# Mutations in a minibinder against an NlpC/P60 domain-containing protein

Target, an NlpC/P60 domain-containing protein from Candidatus Cloacimonadota, or possibly one domain of it: MYVKNRLFLTVLLIFNIGCTSARFTSRHSNALTLSENETTLRKKIVLEALKYRGVKYVYGGTTPAGFDCSGFVQYIYKKFGIMLPRTVKDMEKKGLWVSRNKLIAGDIIIFHHPRHVGIYASKGKFIHASSRRGVVLDKLDTSYYKKRFIGGKNIISSLSF

Starting minibinder, 79 residues: DEDEDEDDEEFLEGLSGRYDPRRYRRLRREVRRFFRRDFGDGAFDELRRSFKEEYSSPEEFRRRFYDYLEDFGDLFADE

The predicted pose of the binder on its target:
Amino acid sequence: MYVKNRLFLTVLLIFNIGCTSARFTSRHSNALTLSENETTLRKKIVLEALKYRGVKYVYGGTTPAGFDCSGFVQYIYKKFGIMLPRTVKDMEKKGLWVSRNKLIAGDIIIFHHPRHVGIYASKGKFIHASSRRGVVLDKLDTSYYKKRFIGGKNIISSLSF
Amino acid sequence: DEDEDEDDEEFLEGLSGRYDPRRYRRLRREVRRFFRRDFGDGAFDELRRSFKEEYSSPEEFRRRFYDYLEDFGDLFADE
């Protein structure tokens, strides 16, 4: 089935808007277009990830038959044409670090002790393949995840279209 | 569309605990609007169909789809 909406995605324009201009940019239409396209992609990633809530955890798993933490993130991003490396350690080398208070939908969440990864959704929540519960939506603001949080990774803003 | 909503509502009336038919209707409308705006008129039906194909039991499908709508609402409904 041809599922890609060719009418919707026929023209994607990426504009370089990085002037030292004030907070009010005269290029609002272009900036809004890029921001809206990226925001939509980020929401699509989260909404796709939510479809797999409840899929069991399988060590080494990379498909809906069972996921481990990095296999889940890799699988979801691959559905949008974004190839991520297999391991959490190598995912940490991609994209730009994002502090907790600047996380936005689609950012990758990195934890240590042990190494773990998820996808940030919204409102302090992230979706991930938990070794005990499978794919679930969890709160970042708990003592367990706060202690282990290293940072987010913004993969999406660095993409060229 | 309204007749499908009433069928789901009747099914949901058989569930206790977390169930709220007004919340379900509101969430379903919001998700449908979002999908139509960003993905096209048939996108919501494709989403619902994908859940039906994944779960063989009508009860499991409706429970899983309701959970998905709740997750959407929790994350994005106020945007």

The starting binder sets helices 2, 3 and 4 against a target helix bearing Lys43, Lys44, Leu47, Leu50 and Lys51. Helix 4 also reaches target Arg53 and a neighboring surface formed by Ala121, Ser122, Lys123, Lys125 and Leu137. All structures and outcomes here are computed predictions, not measurements. Each mutant is made from, and compared with, the best design so far, called the parent.

## F72W and L75R

With F72W and L75R in place, predicted binding falls. In the parent's helix 4, Phe72 rests on target Leu47, and Leu75 sits among target Leu50, Ala121, Ser122, Lys125 and Leu137. The mutant cannot be placed reliably. A charge in the partly nonpolar hollow may be responsible, but the mutations are not separated.

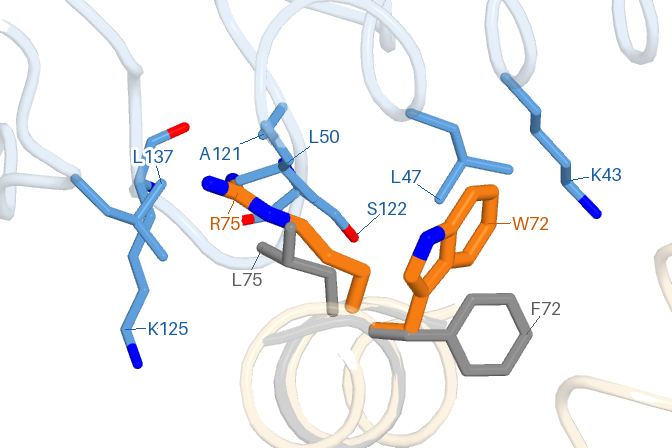
F72W and L75R overlaid on the parent's pose near target Leu47, Leu50 and Leu137, with old side chains gray, new ones orange and target residues blue. Only one of the repeated predictions is pictured each time, with dashes for its possible hydrogen bonds; the text counts only contacts that most of the models share.

## D38H

The D38H mutant is predicted to perform like the parent, which is retained. Asp38 in binder helix 2 has no stable partner, whereas histidine lies against target Thr40. Binder Arg37 also ceases to sit near the like charge of target Lys43, yet these changes bring no net gain.

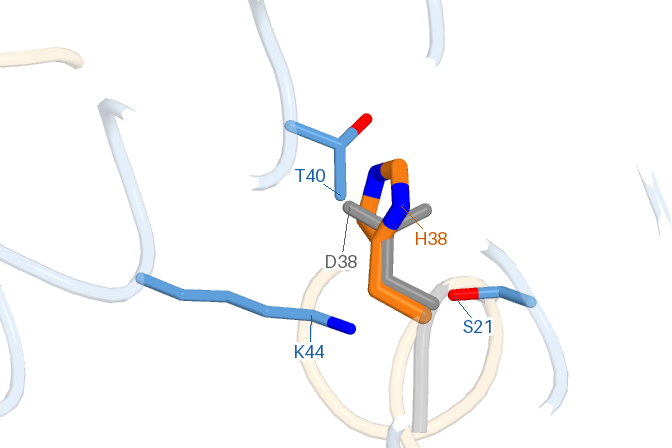
D38H near target Thr40 and Lys44, with the parent overlaid on the mutant's pose.

## Y68D

Y68D is strongly unfavorable for predicted binding. Tyr68 in binder helix 4 spans target Leu47, Leu50 and Lys51 and hydrogen-bonds to the backbone of that Leu47. With aspartate, no dependable pose emerges, probably because a short, charged side chain cannot cover this leucine-rich surface.

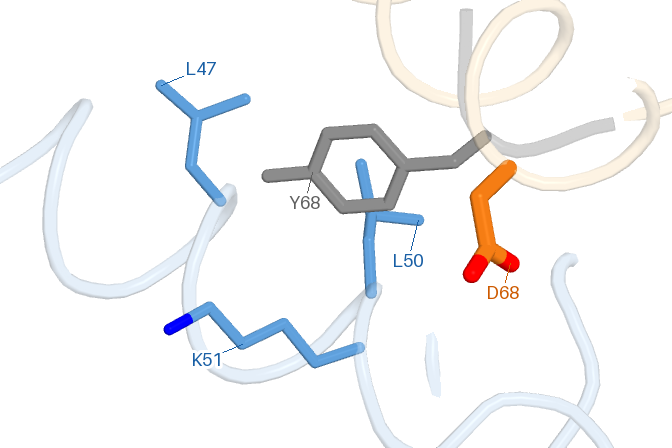
Y68D overlaid on the parent's pose beside target Leu47, Leu50 and Lys51.

## F39Y

With F39Y, modelled binding drops sharply. Phe39 in binder helix 2 lies against target Lys44, whereas the mutant's placement is uncertain. Tyrosine adds only a hydroxyl, which suggests that the ring's surroundings lack room or a partner for a polar group.

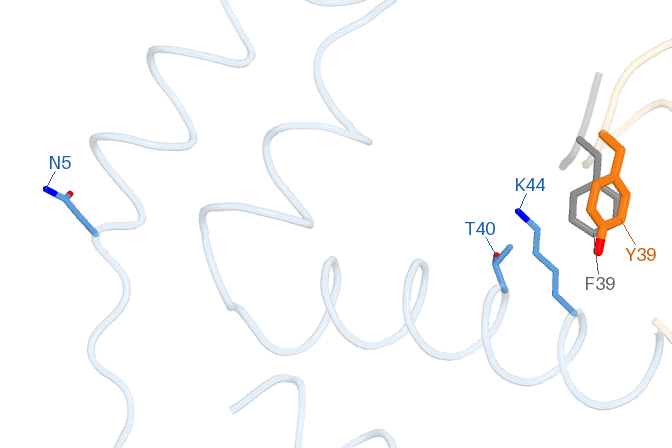
F39Y near target Thr40 and Lys44.

## L47D and F72W

The mutant carrying L47D and F72W is computed to match the parent and is not carried forward. Binder Leu47, in helix 3, only grazes target Lys51. Aspartate forms a salt bridge with that lysine but approaches the like charge of target Glu48. Binder Trp72 contacts target Leu47, as phenylalanine does.

The pose shifts: binder Tyr55 gains a hydrogen bond to the target Lys51 backbone, binder Tyr68 loses its backbone bond, and binder Arg37 leaves target Lys43. Gains and losses may cancel. Tolerance of Trp72 here points to L75R as the likelier cause of the earlier decline.

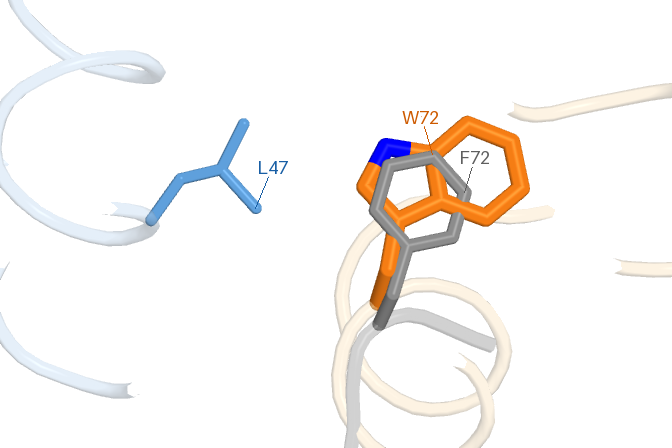
F72W beside target Leu47.

## F39Y and F76H

F39Y with F76H is predicted to be highly unfavorable. In the parent, Phe39 meets target Lys44, and Phe76 of helix 4 covers target Val46 and Leu47. The mutant has no well-defined placement. Because F39Y alone causes a large loss, the effect of histidine cannot be judged.

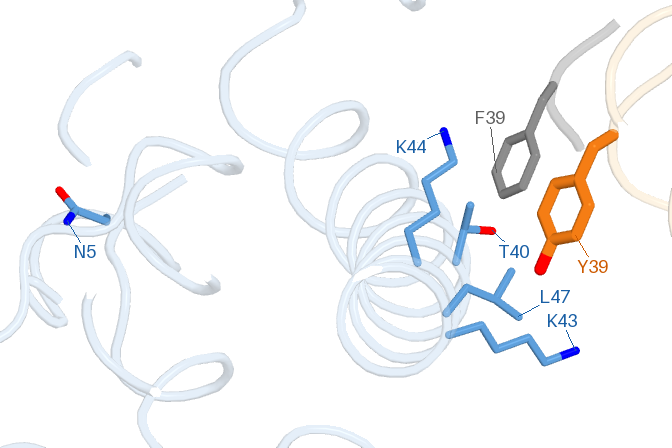
F39Y with target Thr40, Lys43, Lys44 and Leu47.

## F39R

With F39R in place, predicted binding falls steeply. The binder loses the ring that lies on target Lys44 and no longer docks convincingly. Arginine plausibly suits this lysine-rich stretch poorly, although the result with uncharged tyrosine suggests that repulsion is not the whole explanation.

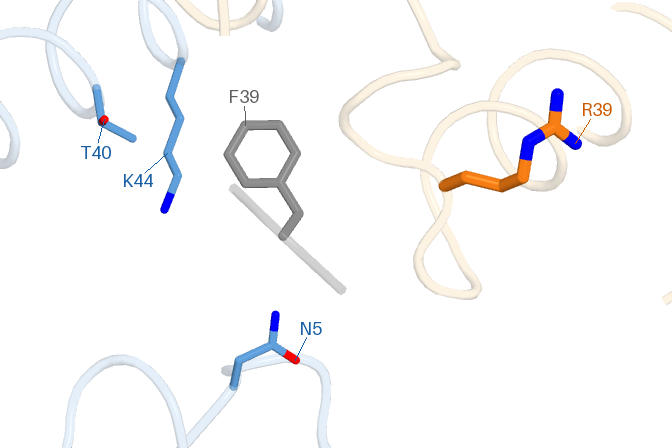
F39R overlaid on the parent's pose near target Thr40 and Lys44.

## F39Q

The F39Q mutant is expected to underperform the parent by a wide margin. Neutral glutamine replaces the ring against target Lys44, and the pose is again unresolved. Tyrosine, arginine and glutamine all add polarity, so binder position 39 appears to need a nonpolar side chain, whether for the interface or for the binder's own fold.

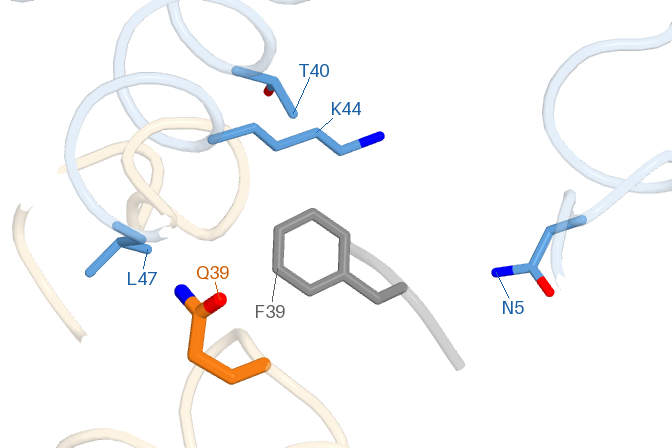
F39Q overlaid on the parent's pose near target Thr40, Lys44 and Leu47.

## E54L

E54L is favorable for predicted binding, and this mutant becomes the parent. Glu54 in binder helix 3 makes no lasting contact, whereas leucine settles against target Lys51 and Tyr52. The lysine's hydrocarbon stem and the tyrosine ring probably offer it a suitable nonpolar surface.

The pose also shifts. Binder Ser50 now hydrogen-bonds to target Lys51, binder Tyr55 bonds to that residue's backbone, and binder Arg64 meets target Gly54. The benefit may therefore extend beyond the leucine's own contacts.

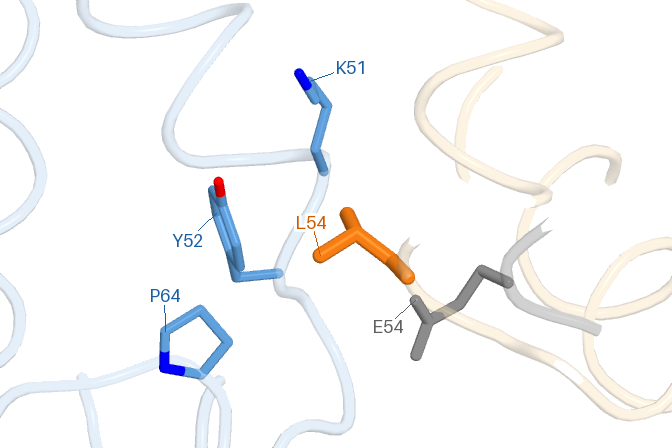
E54L beside target Lys51, Tyr52 and Pro64.

## L47G and S50A

With L47G and S50A, computed binding falls greatly. In the parent, both helix 3 residues engage target Lys51, binder Leu47 by packing and Ser50 by a hydrogen bond. Glycine scarcely reaches the lysine, and alanine has no consistent contact. Binder Arg64 also leaves target Gly54, while binder Phe76 gains target Ser122. A looser hold on the lysine and glycine's tendency to destabilize helices could both contribute.

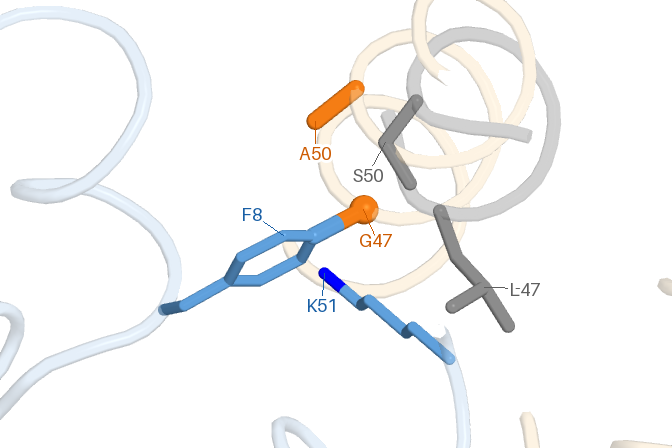
L47G and S50A with target Phe8 and Lys51.

## D38E and F51M

The mutant carrying D38E and F51M is predicted to outperform the parent, and both mutations are kept. Binder Asp38 brushes target Lys43, and the longer glutamate lightly touches target Thr40 as well. In helix 3, binder Met51 preserves phenylalanine's contact with target Lys51. Binder Arg37 is no longer close to target Lys43, but that change also accompanies neutral mutants. The contacts do not clearly explain the gain or assign it to either mutation.

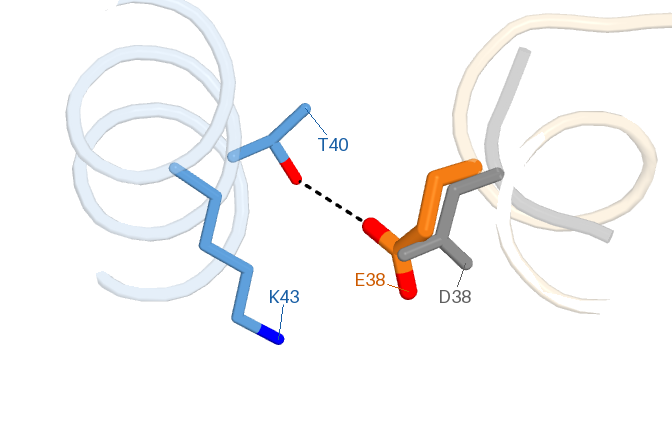
D38E near target Thr40 and Lys43.

## Y68F

Y68F is unfavorable for modelled binding. The binder's ring still covers target Leu47 and Leu50, but it loses both the hydrogen bond to the target Leu47 backbone and the contact with target Lys51. In this parent, the hydroxyl may help to position the ring.

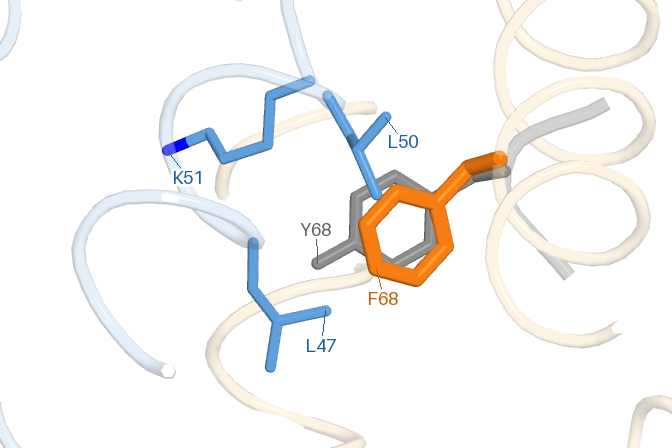
Y68F against target Leu47, Leu50 and Lys51.

## S56P

With S56P in place, predicted binding rises, making this mutant the parent. Neither serine nor proline at this binder loop position steadily touches the target, so contacts do not account for the result. Proline restricts backbone motion and might stiffen the connection between helices 3 and 4.

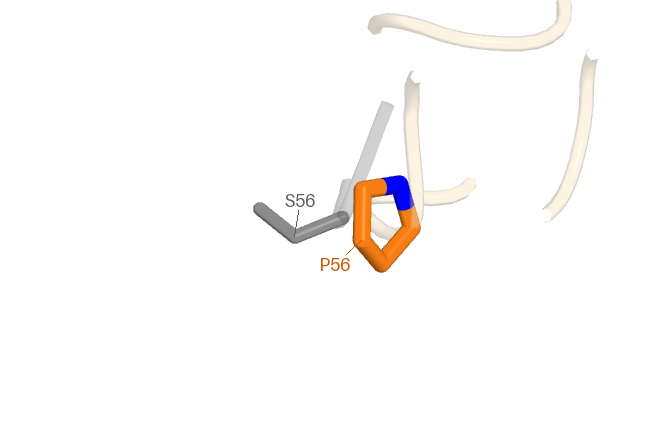
S56P, with no target residue near enough to be drawn.

## R64L

The R64L mutant is computed to underperform the parent. Arg64 in the parent's helix 4 lies against target Gly54 and hydrogen-bonds to the backbone of target Arg53 and Gly54. Leucine only skims Arg53. This target loop seems to favor a long hydrogen-bond donor over a shorter nonpolar group.

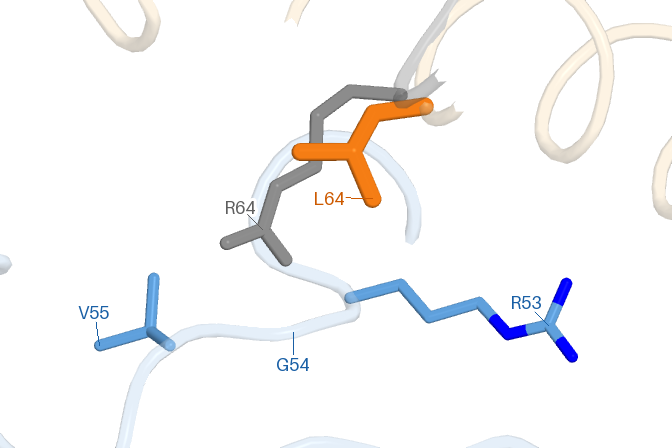
R64L near target Arg53, Gly54 and Val55.

## D71Y and L75V

D71Y with L75V is strongly unfavorable in the prediction. At binder position 71 in helix 4, tyrosine keeps the contacts with target Leu50, Arg53 and Leu137 but exchanges the Arg53 salt bridge for a hydrogen bond. Binder Val75 retains target Ala121, Leu137 and the backbone bond to Ser122, but no longer packs against target Leu50, Ser122 or Lys125.

Elsewhere, binder Asp67 gains a salt bridge to target Arg53, and binder Asp74 loses its backbone bond to target Lys123. An underfilled hollow, altered charge pairing or both may explain the loss.

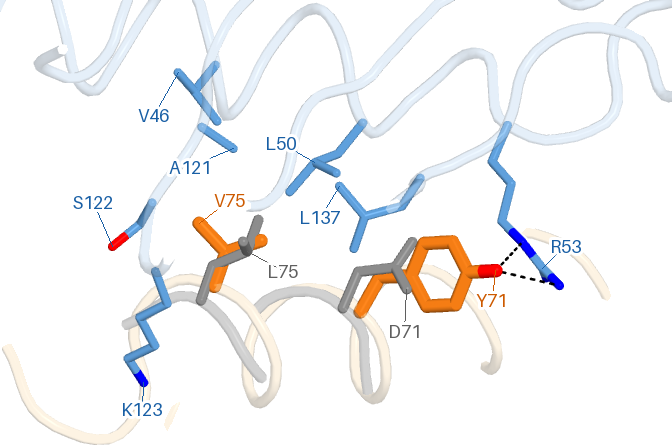
D71Y and L75V among target Leu50, Arg53, Ala121, Ser122 and Leu137.

## S50Y

With S50Y, expected binding declines. Binder Ser50 hydrogen-bonds to target Lys51, whereas tyrosine lies on target Lys51 and Tyr52 and bonds to target Tyr52 and Lys79. A salt bridge that the current parent makes from Glu38 to target Lys43 disappears. The bulky ring may disturb the wider fit despite its added contacts.

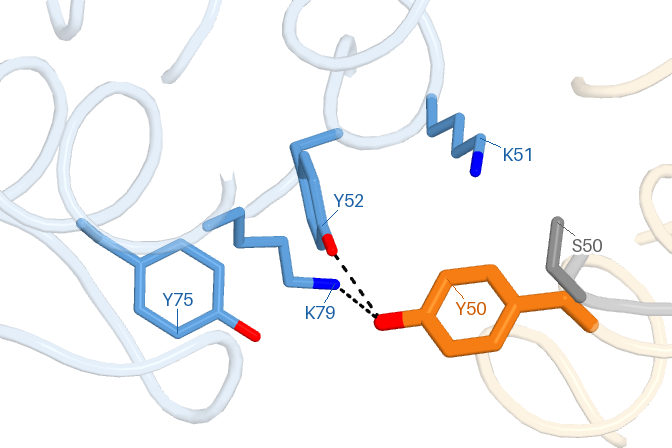
S50Y with target Lys51, Tyr52, Tyr75 and Lys79.

## L47M

The L47M mutant is predicted to perform much like the parent, so leucine stays. Binder Leu47 rests against target Lys51, which methionine touches only lightly. Close packing from this position may be dispensable, in keeping with the neutral mutant containing L47D.

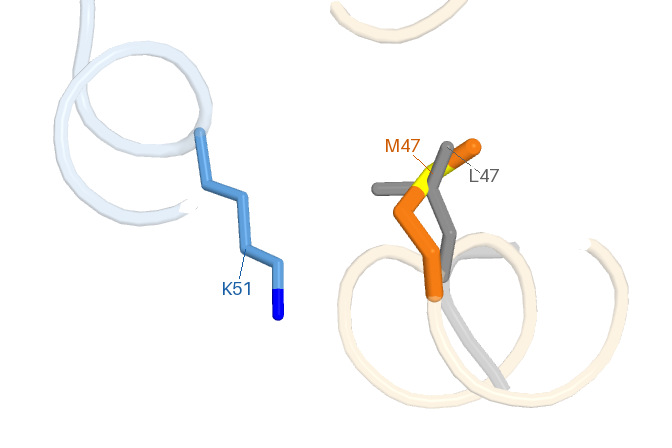
L47M beside target Lys51.

## F61L and Y68F

F61L with Y68F is neutral for predicted binding, and neither is adopted. Binder position 61, in helix 4, has no persistent target contact with either side chain. Binder Phe68 again lacks the backbone hydrogen bond, but now keeps target Lys51 alongside Leu47 and Leu50. The cost of removing the hydroxyl thus appears to depend on context. Either F61L or the inherited S56P could explain the difference from the earlier Y68F mutant.

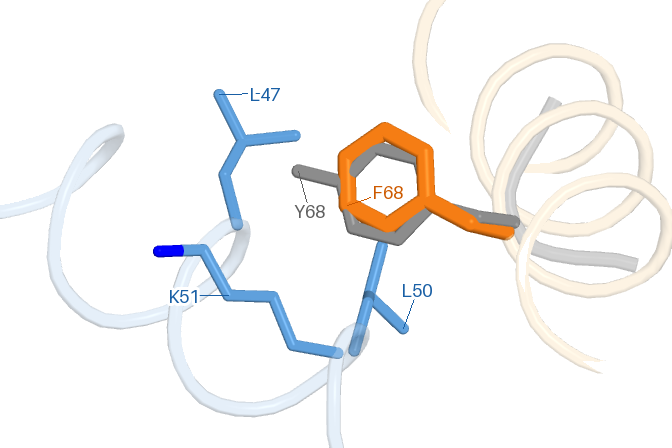
Y68F with target Leu47, Leu50 and Lys51.

## The design with D38E, F51M, E54L and S56P

The best design carries D38E, F51M, E54L and S56P. It is predicted to bind far better than the starting design, and its interface is modelled with confidence.

Final sequence: DEDEDEDDEEFLEGLSGRYDPRRYRRLRREVRRFFRREFGDGAFDELRRSMKELYPSPEEFRRRFYDYLEDFGDLFADE

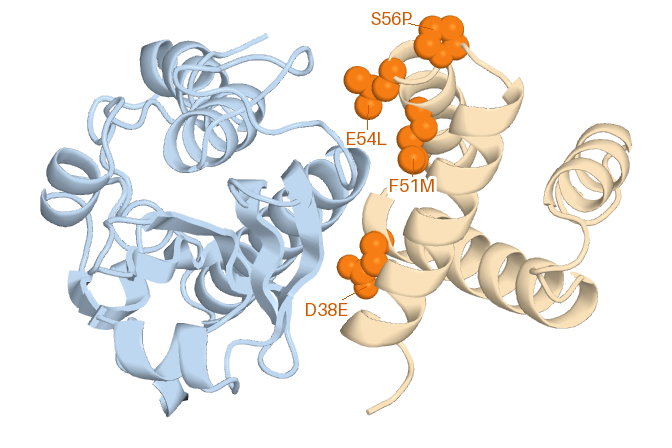
The final complex, with the target pale blue, the binder pale orange and the side chains changed from the start as orange spheres.

## What the target wants from a binder

The predictions favor a largely nonpolar center. Binder Phe35, Phe39, Tyr68, Phe72 and Phe76 surround target Leu47, while binder Leu75 fills the space between target Leu50, Ala121 and Leu137. Position 39 prefers phenylalanine to every replacement tried. Position 68 calls for an aromatic ring, with tyrosine the safer choice.

Around target Lys51, the favored arrangement combines packing from binder Leu47, Met51 and Leu54 with hydrogen bonds from Tyr55 and the small Ser50. At the rim, binder Glu38, Asp71 and Asp74 pair with target Lys43, Arg53 and Lys125, respectively, and binder Arg64 bonds to the target's loop backbone. Away from the interface, proline is favored at binder position 56.

The predictions disfavor polar groups at binder position 39, aspartate at 68, tyrosine at 50 and leucine at 64. They also disfavor F72W with L75R, L47G with S50A, and D71Y with L75V, although those losses cannot be firmly assigned to single mutations.